Interviewer: The target is PreQ(1) synthase from Actinomycetota.

Target sequence: MEKANQEPVLGRPDSTPTTQIDTFSTEGPVESVHFRSSELTAVCPVTNQPDFYTIDISYSPESICIETKSLKLFLRTFEGVGIFAEHLAPRIANHLGEAVLVPVKVTLEQQIRGGIITTVTSVSNN

Starting minibinder: MSLEERLREIAEVGKEEGKLDYEFESDENAFAWAFHYYYRGLFHGLKKYEEAYEMFKELYENSEELRELVKENYPVIYERLMARLEELEAQ

Co-folded model of the target and the binder:
Amino acid sequence: MEKANQEPVLGRPDSTPTTQIDTFSTEGPVESVHFRSSELTAVCPVTNQPDFYTIDISYSPESICIETKSLKLFLRTFEGVGIFAEHLAPRIANHLGEAVLVPVKVTLEQQIRGGIITTVTSVSNN
Amino acid sequence: MSLEERLREIAEVGKEEGKLDYEFESDENAFAWAFHYYYRGLFHGLKKYEEAYEMFKELYENSEELRELVKENYPVIYERLMARLEELEAQ
């Protein structure tokens, strides 16, 4: 994938969830980027209840960065999807890693109703 | 109508609005889904579940029992909820 242009696709009047990740170029050394959001939900395949997540995403860009509106819309694609946290974390990490061509670390913290707090960390394969 | 019956009603309304294919086999499932519709509207501005959102909002504002149930089952989210409602009142 070619180096991303430093003019990202912004200002779209679209809130429809999409898997497309928009990117933009770095213009100097950035040691790391960290995102944190509580807007991620999916469905527990066992209980058929909504799972609420806090997600932490971090990476060290070499040349391209993730545009945050596209990230928000991508995370919304999991609403209604039956998926374990242990599968969700690597799916997100790998998708983002493909977009920025460096390892992406994802940590999910699942809101619980019982006594076990589930935290899942995954680093993209690429 | 009992709280459980009201929550099941809200869950069913939101299920139809969202075209969801999940079954509400227990009062706990119905509560979790009813609360989900409210949570997504309140924090994310999602309009997909608008009728279920308004039904839950009205019940939440008028039922101490429901407020306690949310606090007991989602204590971390409850704190965020209270802060968010204060923000909206200040507008």

All structures and binding effects discussed here are computed predictions, not experimental measurements.

What does the binder mutation E28D do?

Designer: It is predicted to stabilize the complex. In helix 2, E28 only grazes the target's Q49 and R113, whereas D28 hydrogen-bonds to Q49 and forms a salt bridge with R113. The shorter side chain seems to position the same charge better. The binder's F31 also settles against R113, though its H36 loses a hydrogen bond to target E79. This becomes the best design so far.

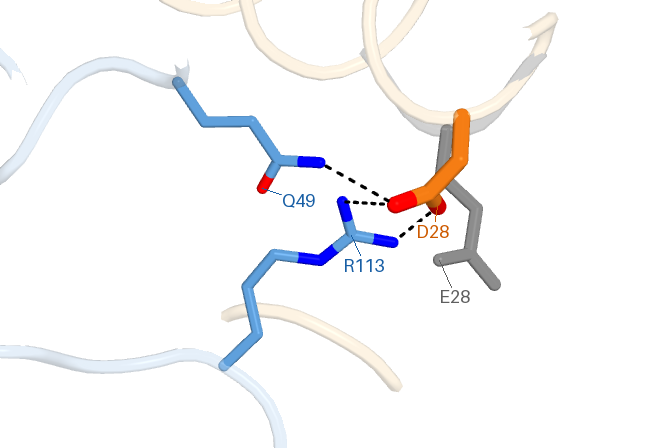
E28D beside Q49 and R113, with the old side chain gray, the new one orange and target residues blue. The close-ups each come from a single predicted structure, whose polar contacts are dashed; the discussion ignores those that don't recur across predictions.

Interviewer: What about adding E25S and F43L?

Designer: Computed binding goes up, and both are kept. Loop position 25 has no lasting target contact either way, and in helix 2, leucine gives up F43's faint touch on target E39. Elsewhere, binder A32 gains packing against target P50, and binder H36 a hydrogen bond to target T41. The benefit may be indirect, and neither mutation can be credited alone.

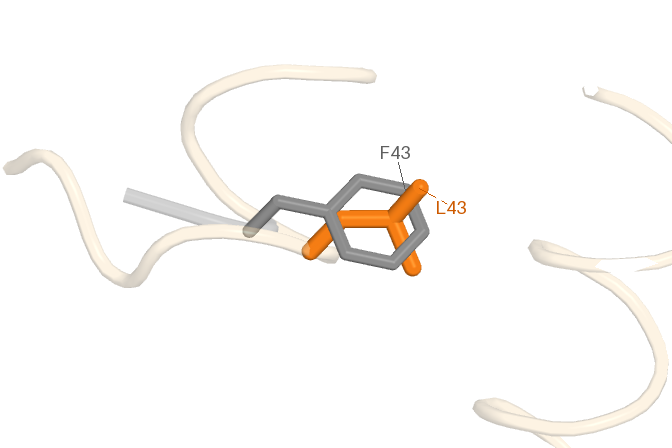
F43L, with no target residue near enough to be drawn.

Interviewer: How does W33Q with H44T fare?

Designer: Predicted affinity falls sharply. In the best design so far, W33 in helix 2 lies against the target's V43 and P50 and hydrogen-bonds to the N48 backbone. Further along that helix, H44 rests on target S38 and E39 and hydrogen-bonds to S38. The mutant cannot be placed reliably on the target, perhaps because smaller polar side chains cannot cover what those rings cover.

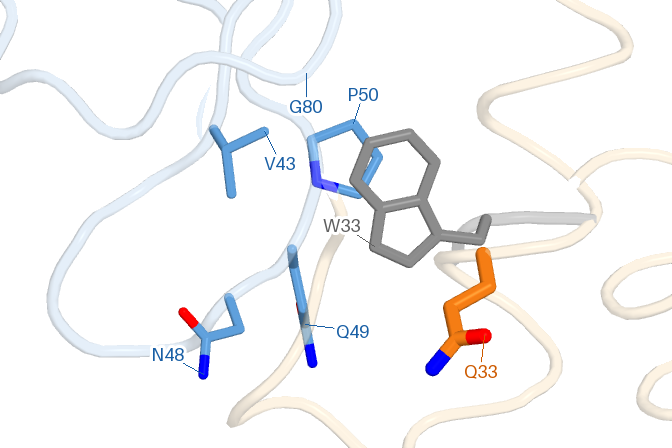
W33Q laid onto the earlier design's pose, near target V43, N48, Q49 and P50.

Interviewer: And L46R together with N73P?

Designer: That mutant is far less likely to bind, by the model, and its position on the target is uncertain. The binder's loop residue L46 only skims target R76 and E79, while its N73, in helix 4, packs against and hydrogen-bonds to target R113. Proline lacks that amide and may distort the helix, and the new arginine could be repelled by R76.

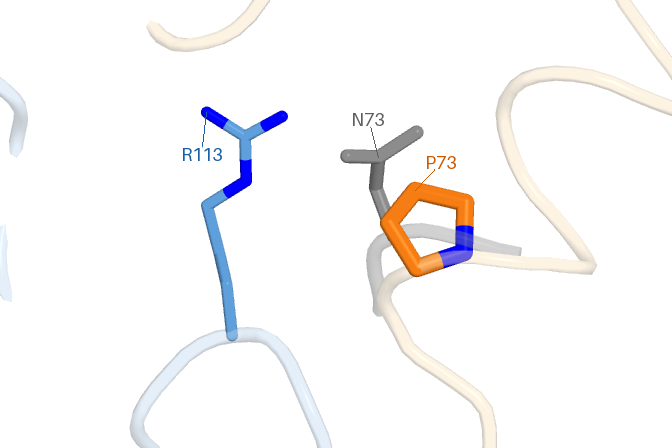
N73P superimposed on the earlier design's pose, with target R113.

Interviewer: What happens with Y74G alone?

Designer: It is expected to reduce affinity greatly. Y74 reaches from a binder loop to the target's F52 and R113, and an aromatic ring suits both a phenyl group and arginine's flat face. With glycine, no dependable bound arrangement emerges. The lost packing is a likely cause, possibly along with a looser loop.

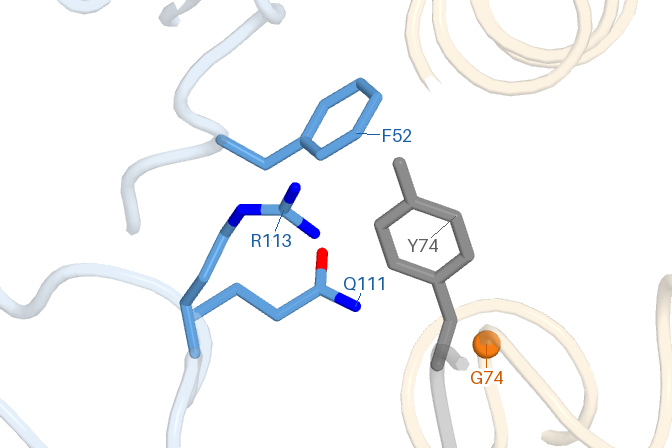
Y74G with target F52, Q111 and R113.

Interviewer: Take F31Y and R40I, both in helix 2.

Designer: Together they are predicted to destabilize the complex severely, leaving no trustworthy placement. Binder F31 leans on target R113, while binder R40 hydrogen-bonds to target T41 and forms a salt bridge with E79. Tyrosine preserves the ring, but isoleucine can make neither polar interaction. That makes R40I my suspect, though this mutant does not isolate it.

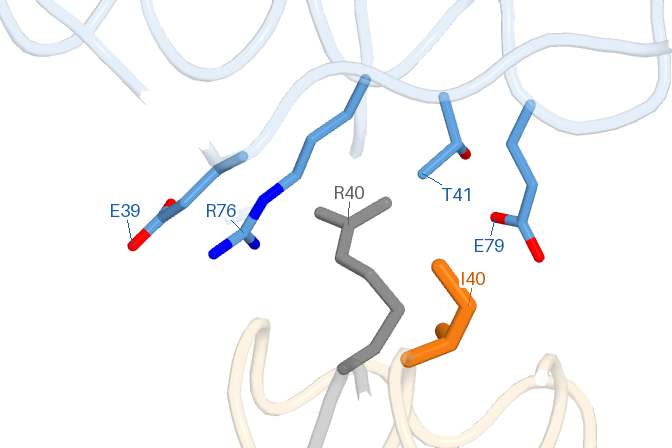
R40I among target E39, T41, R76 and E79.

Interviewer: What about the loop mutations K48Q and Y49I?

Designer: Computed binding goes down a long way. Binder Y49 packs against target E79 and hydrogen-bonds to it, and binder K48 brushes the same glutamate. Neither replacement holds a contact. The binder also shifts, losing hydrogen bonds from its H36 to target T41 and from its H44 to the target's S38 backbone. The loop's grip on E79 may help keep helix 2 aligned.

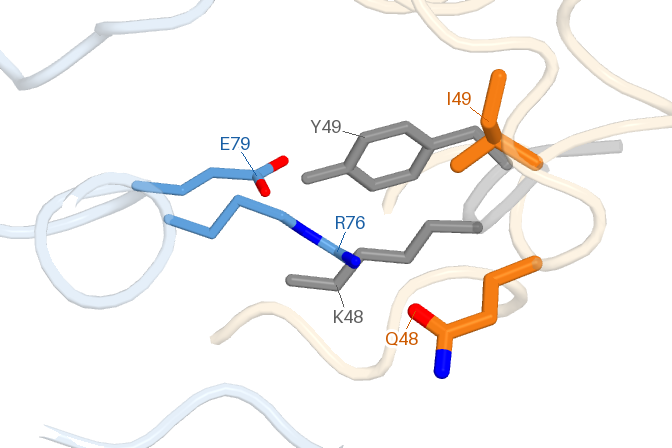
K48Q and Y49I with target R76 and E79.

Interviewer: Suppose R40N is paired with K48I.

Designer: By the model, binding becomes much less likely, with no clear docking arrangement. Both mutations remove positive charge near the target's acidic E79. Asparagine is polar, but probably too short to reproduce R40's hydrogen bond to target T41.

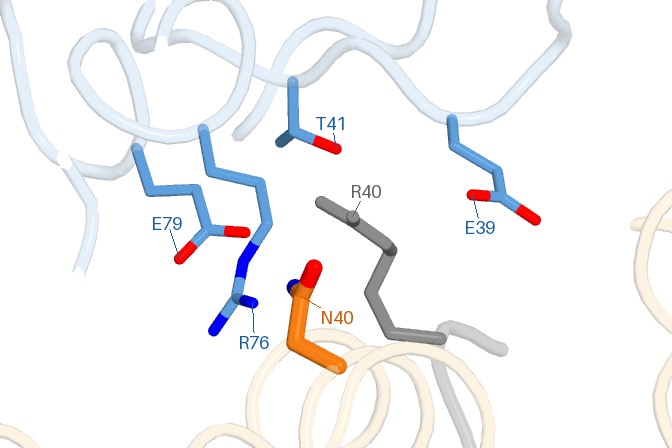
R40N alongside target E39, T41, R76 and E79.

Interviewer: Where do L20I and Y74R lead?

Designer: To a steep fall in predicted affinity, and no reliable bound structure. The binder's loop residue L20 hardly reaches target G80, so it has little contact to lose. Y74R removes the ring lying against target F52 and R113 and brings a positive charge near that arginine. This agrees with Y74G in suggesting that the ring matters, although L20I may contribute.

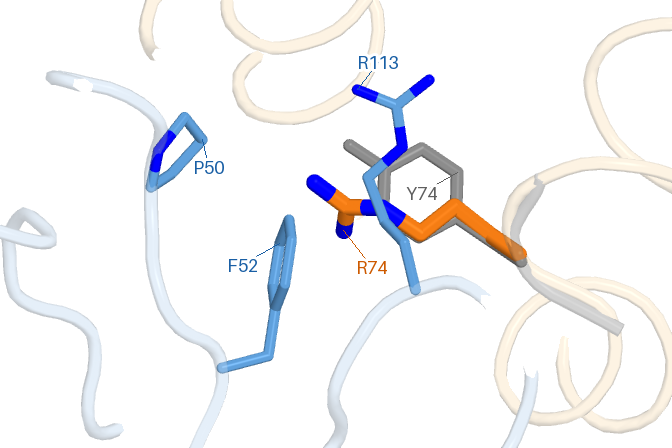
Y74R laid onto the earlier design's pose, with target P50, F52 and R113.

Interviewer: How about W33L and H44K?

Designer: They are expected to reduce affinity drastically, and the model cannot settle the mutant on the target. Leucine is hydrophobic, but it offers target V43 and P50 less surface than tryptophan, and its side chain cannot hydrogen-bond to the N48 backbone. Lysine might complement target E39, yet lacks histidine's compact ring. Either loss could be responsible.

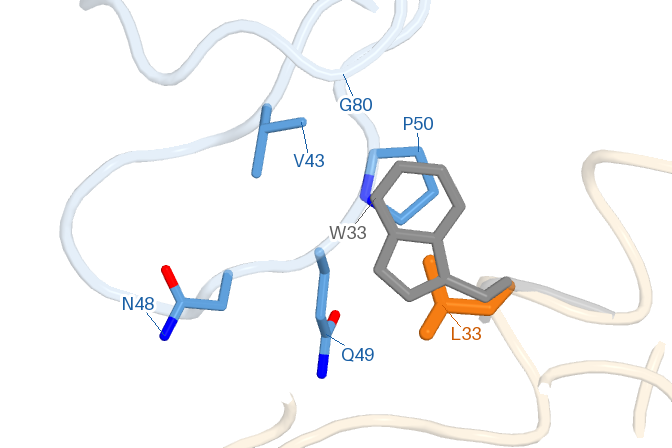
W33L superimposed on the earlier design's pose, near target V43, N48, Q49 and P50.

Interviewer: What is the result of F35Y with R40K?

Designer: Computed binding goes down, so the best design so far still carries just E25S, E28D and F43L. Position 35 in helix 2 contacts target F52 with either ring. Binder K40 hydrogen-bonds to the target's E39 backbone, replacing arginine's links to T41 and E79. Packing also disappears between binder V76 and target Q111, and between binder I77 and target F52. Any of these losses could matter.

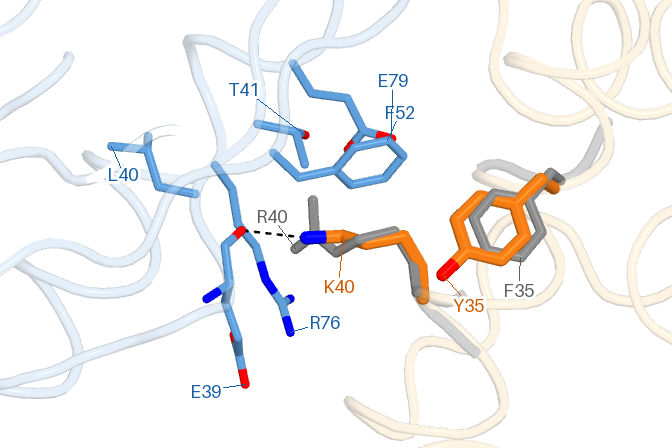
R40K and F35Y with target residues including E39, T41, F52 and E79.

Interviewer: And R40K with I77L?

Designer: Predicted affinity rises, and both mutations carry forward. Here K40 packs against target T41 and hydrogen-bonds to it as well as to the E39 backbone, without the E79 salt bridge. In helix 5, L77 retains target F52 but lets go of Q111. The binder's A32, F35 and H36 also lose contacts with target P50, F52 and T41, respectively, so the contacts do not readily explain the gain. Lysine appears workable at 40, depending on what accompanies it.

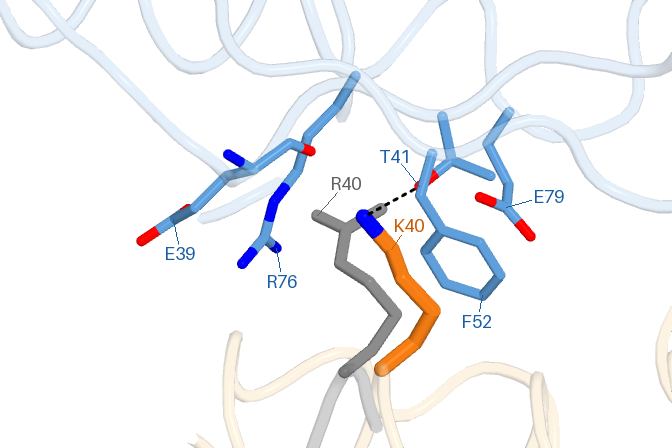
R40K with target E39, T41, F52, R76 and E79.

Interviewer: From there, what do P75E and the reversal L77I do?

Designer: They are predicted to destabilize the complex and are dropped. Position 75 in helix 5 has no persistent target contact with either residue, and I77 regains target Q111. Binder Y39 gains a hydrogen bond to the target's S38 backbone, while binder Y22 leaves target N48 and binder H36 loses a hydrogen bond it had regained to target E79. The contacts give no clear answer. Proline may help start the helix, or leucine may suit it better than beta-branched isoleucine.

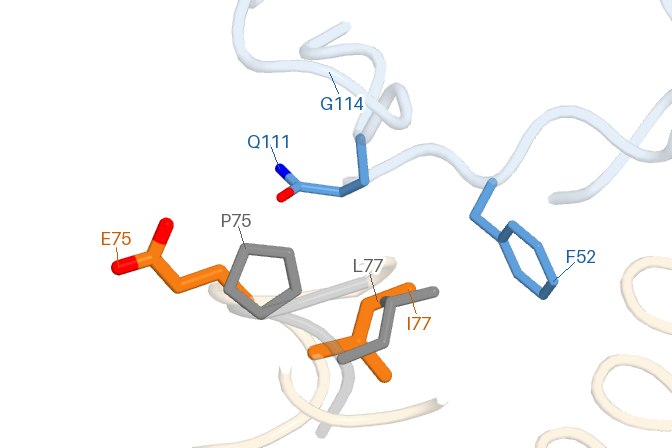
L77I and P75E with target F52, Q111 and G114.

Interviewer: What does L46N do by itself?

Designer: Computed binding stays about level, so it is not adopted. This loop position swaps packing against target E79 for a hydrogen bond to it. The binder's A32, W33 and F35 gain packing with target P50, Q49 and F52, respectively, but its Y22 loses target N48 and its H36 loses the bond to E79. The changes may simply cancel.

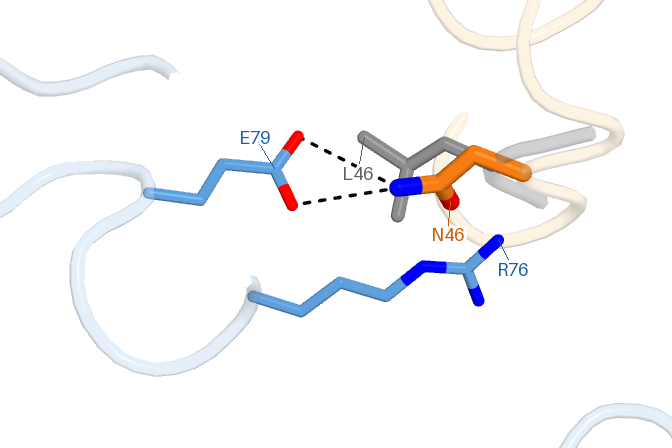
L46N beside target R76 and E79.

Interviewer: And if H36A accompanies L46N?

Designer: The pair is expected to enhance affinity and becomes the best design so far. In helix 2, A36 keeps histidine's packing against target P50 and F52 but gives up its hydrogen bond to E79. Binder N46 bonds to that glutamate, and binder K40 trades the target's E39 backbone for a salt bridge with E79. Binder W33 adds packing against target Q49. Since L46N alone is neutral, H36A appears to make the difference, at least alongside N46, perhaps by giving the lysine room.

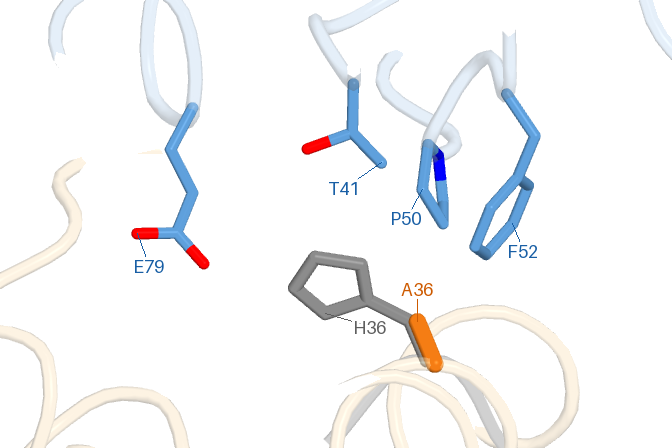
H36A with target T41, P50, F52 and E79.

Interviewer: What comes of F31Q and H44R?

Designer: Predicted affinity falls heavily, no credible bound arrangement remains, and neither is kept. F31Q removes the ring against target R113. H44R replaces a histidine that rests on target E39 and hydrogen-bonds to the S38 backbone. Arginine may be too long there, or repelled by target R76, but the two mutations cannot be separated.

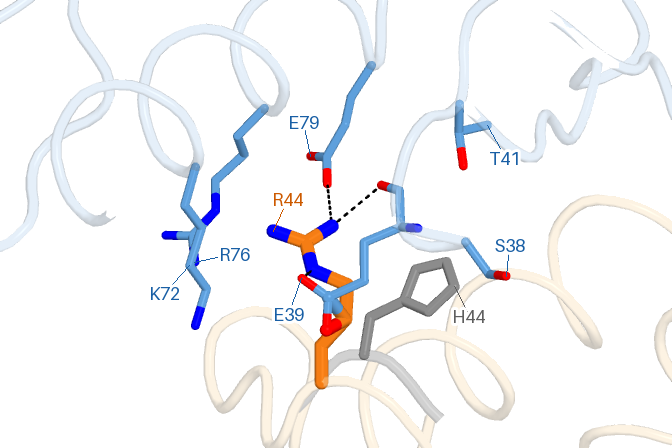
H44R with target residues including S38, E39 and R76.

Interviewer: Which design is best overall?

Designer: The one carrying E25S, E28D, H36A, R40K, F43L, L46N and I77L. Its computed binding is far above the start's, and its interface is predicted with confidence.

Final sequence: MSLEERLREIAEVGKEEGKLDYEFSSDDNAFAWAFAYYYKGLLHGNKKYEEAYEMFKELYENSEELRELVKENYPVLYERLMARLEELEAQ

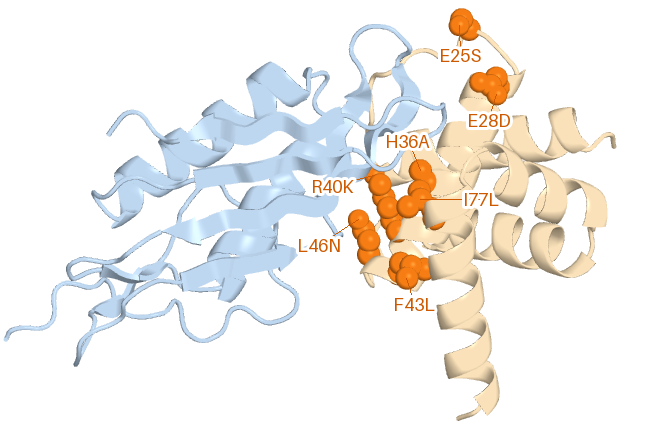
The whole final complex, with the target pale blue, the binder pale orange and side chains that differ from the start as orange spheres.

Interviewer: So what does this target want from a binder?

Designer: The predictions favor an interface built on helix 2. They prefer a short acid at binder position 28 for target Q49 and R113, tryptophan at 33 for target V43, P50 and the N48 backbone, and histidine at 44 for target S38 and E39. Position 40 does best with a long, positive side chain reaching target T41, and 36 with a small one, at least alongside N46. The binder's K40, N46, K48 and Y49 then surround target E79 with positive charges and hydrogen-bond donors. Its F31, N73 and Y74 enclose target R113, while its Y39 and L77 give target F52 hydrophobic cover.

The predictions disfavor stripping the rings from binder positions 33, 44, 49 and 74, putting a short, uncharged residue at 40, or placing proline at 73. Of those warnings, only the one for Y74 rests on a single mutation; the others are inferred from pairs.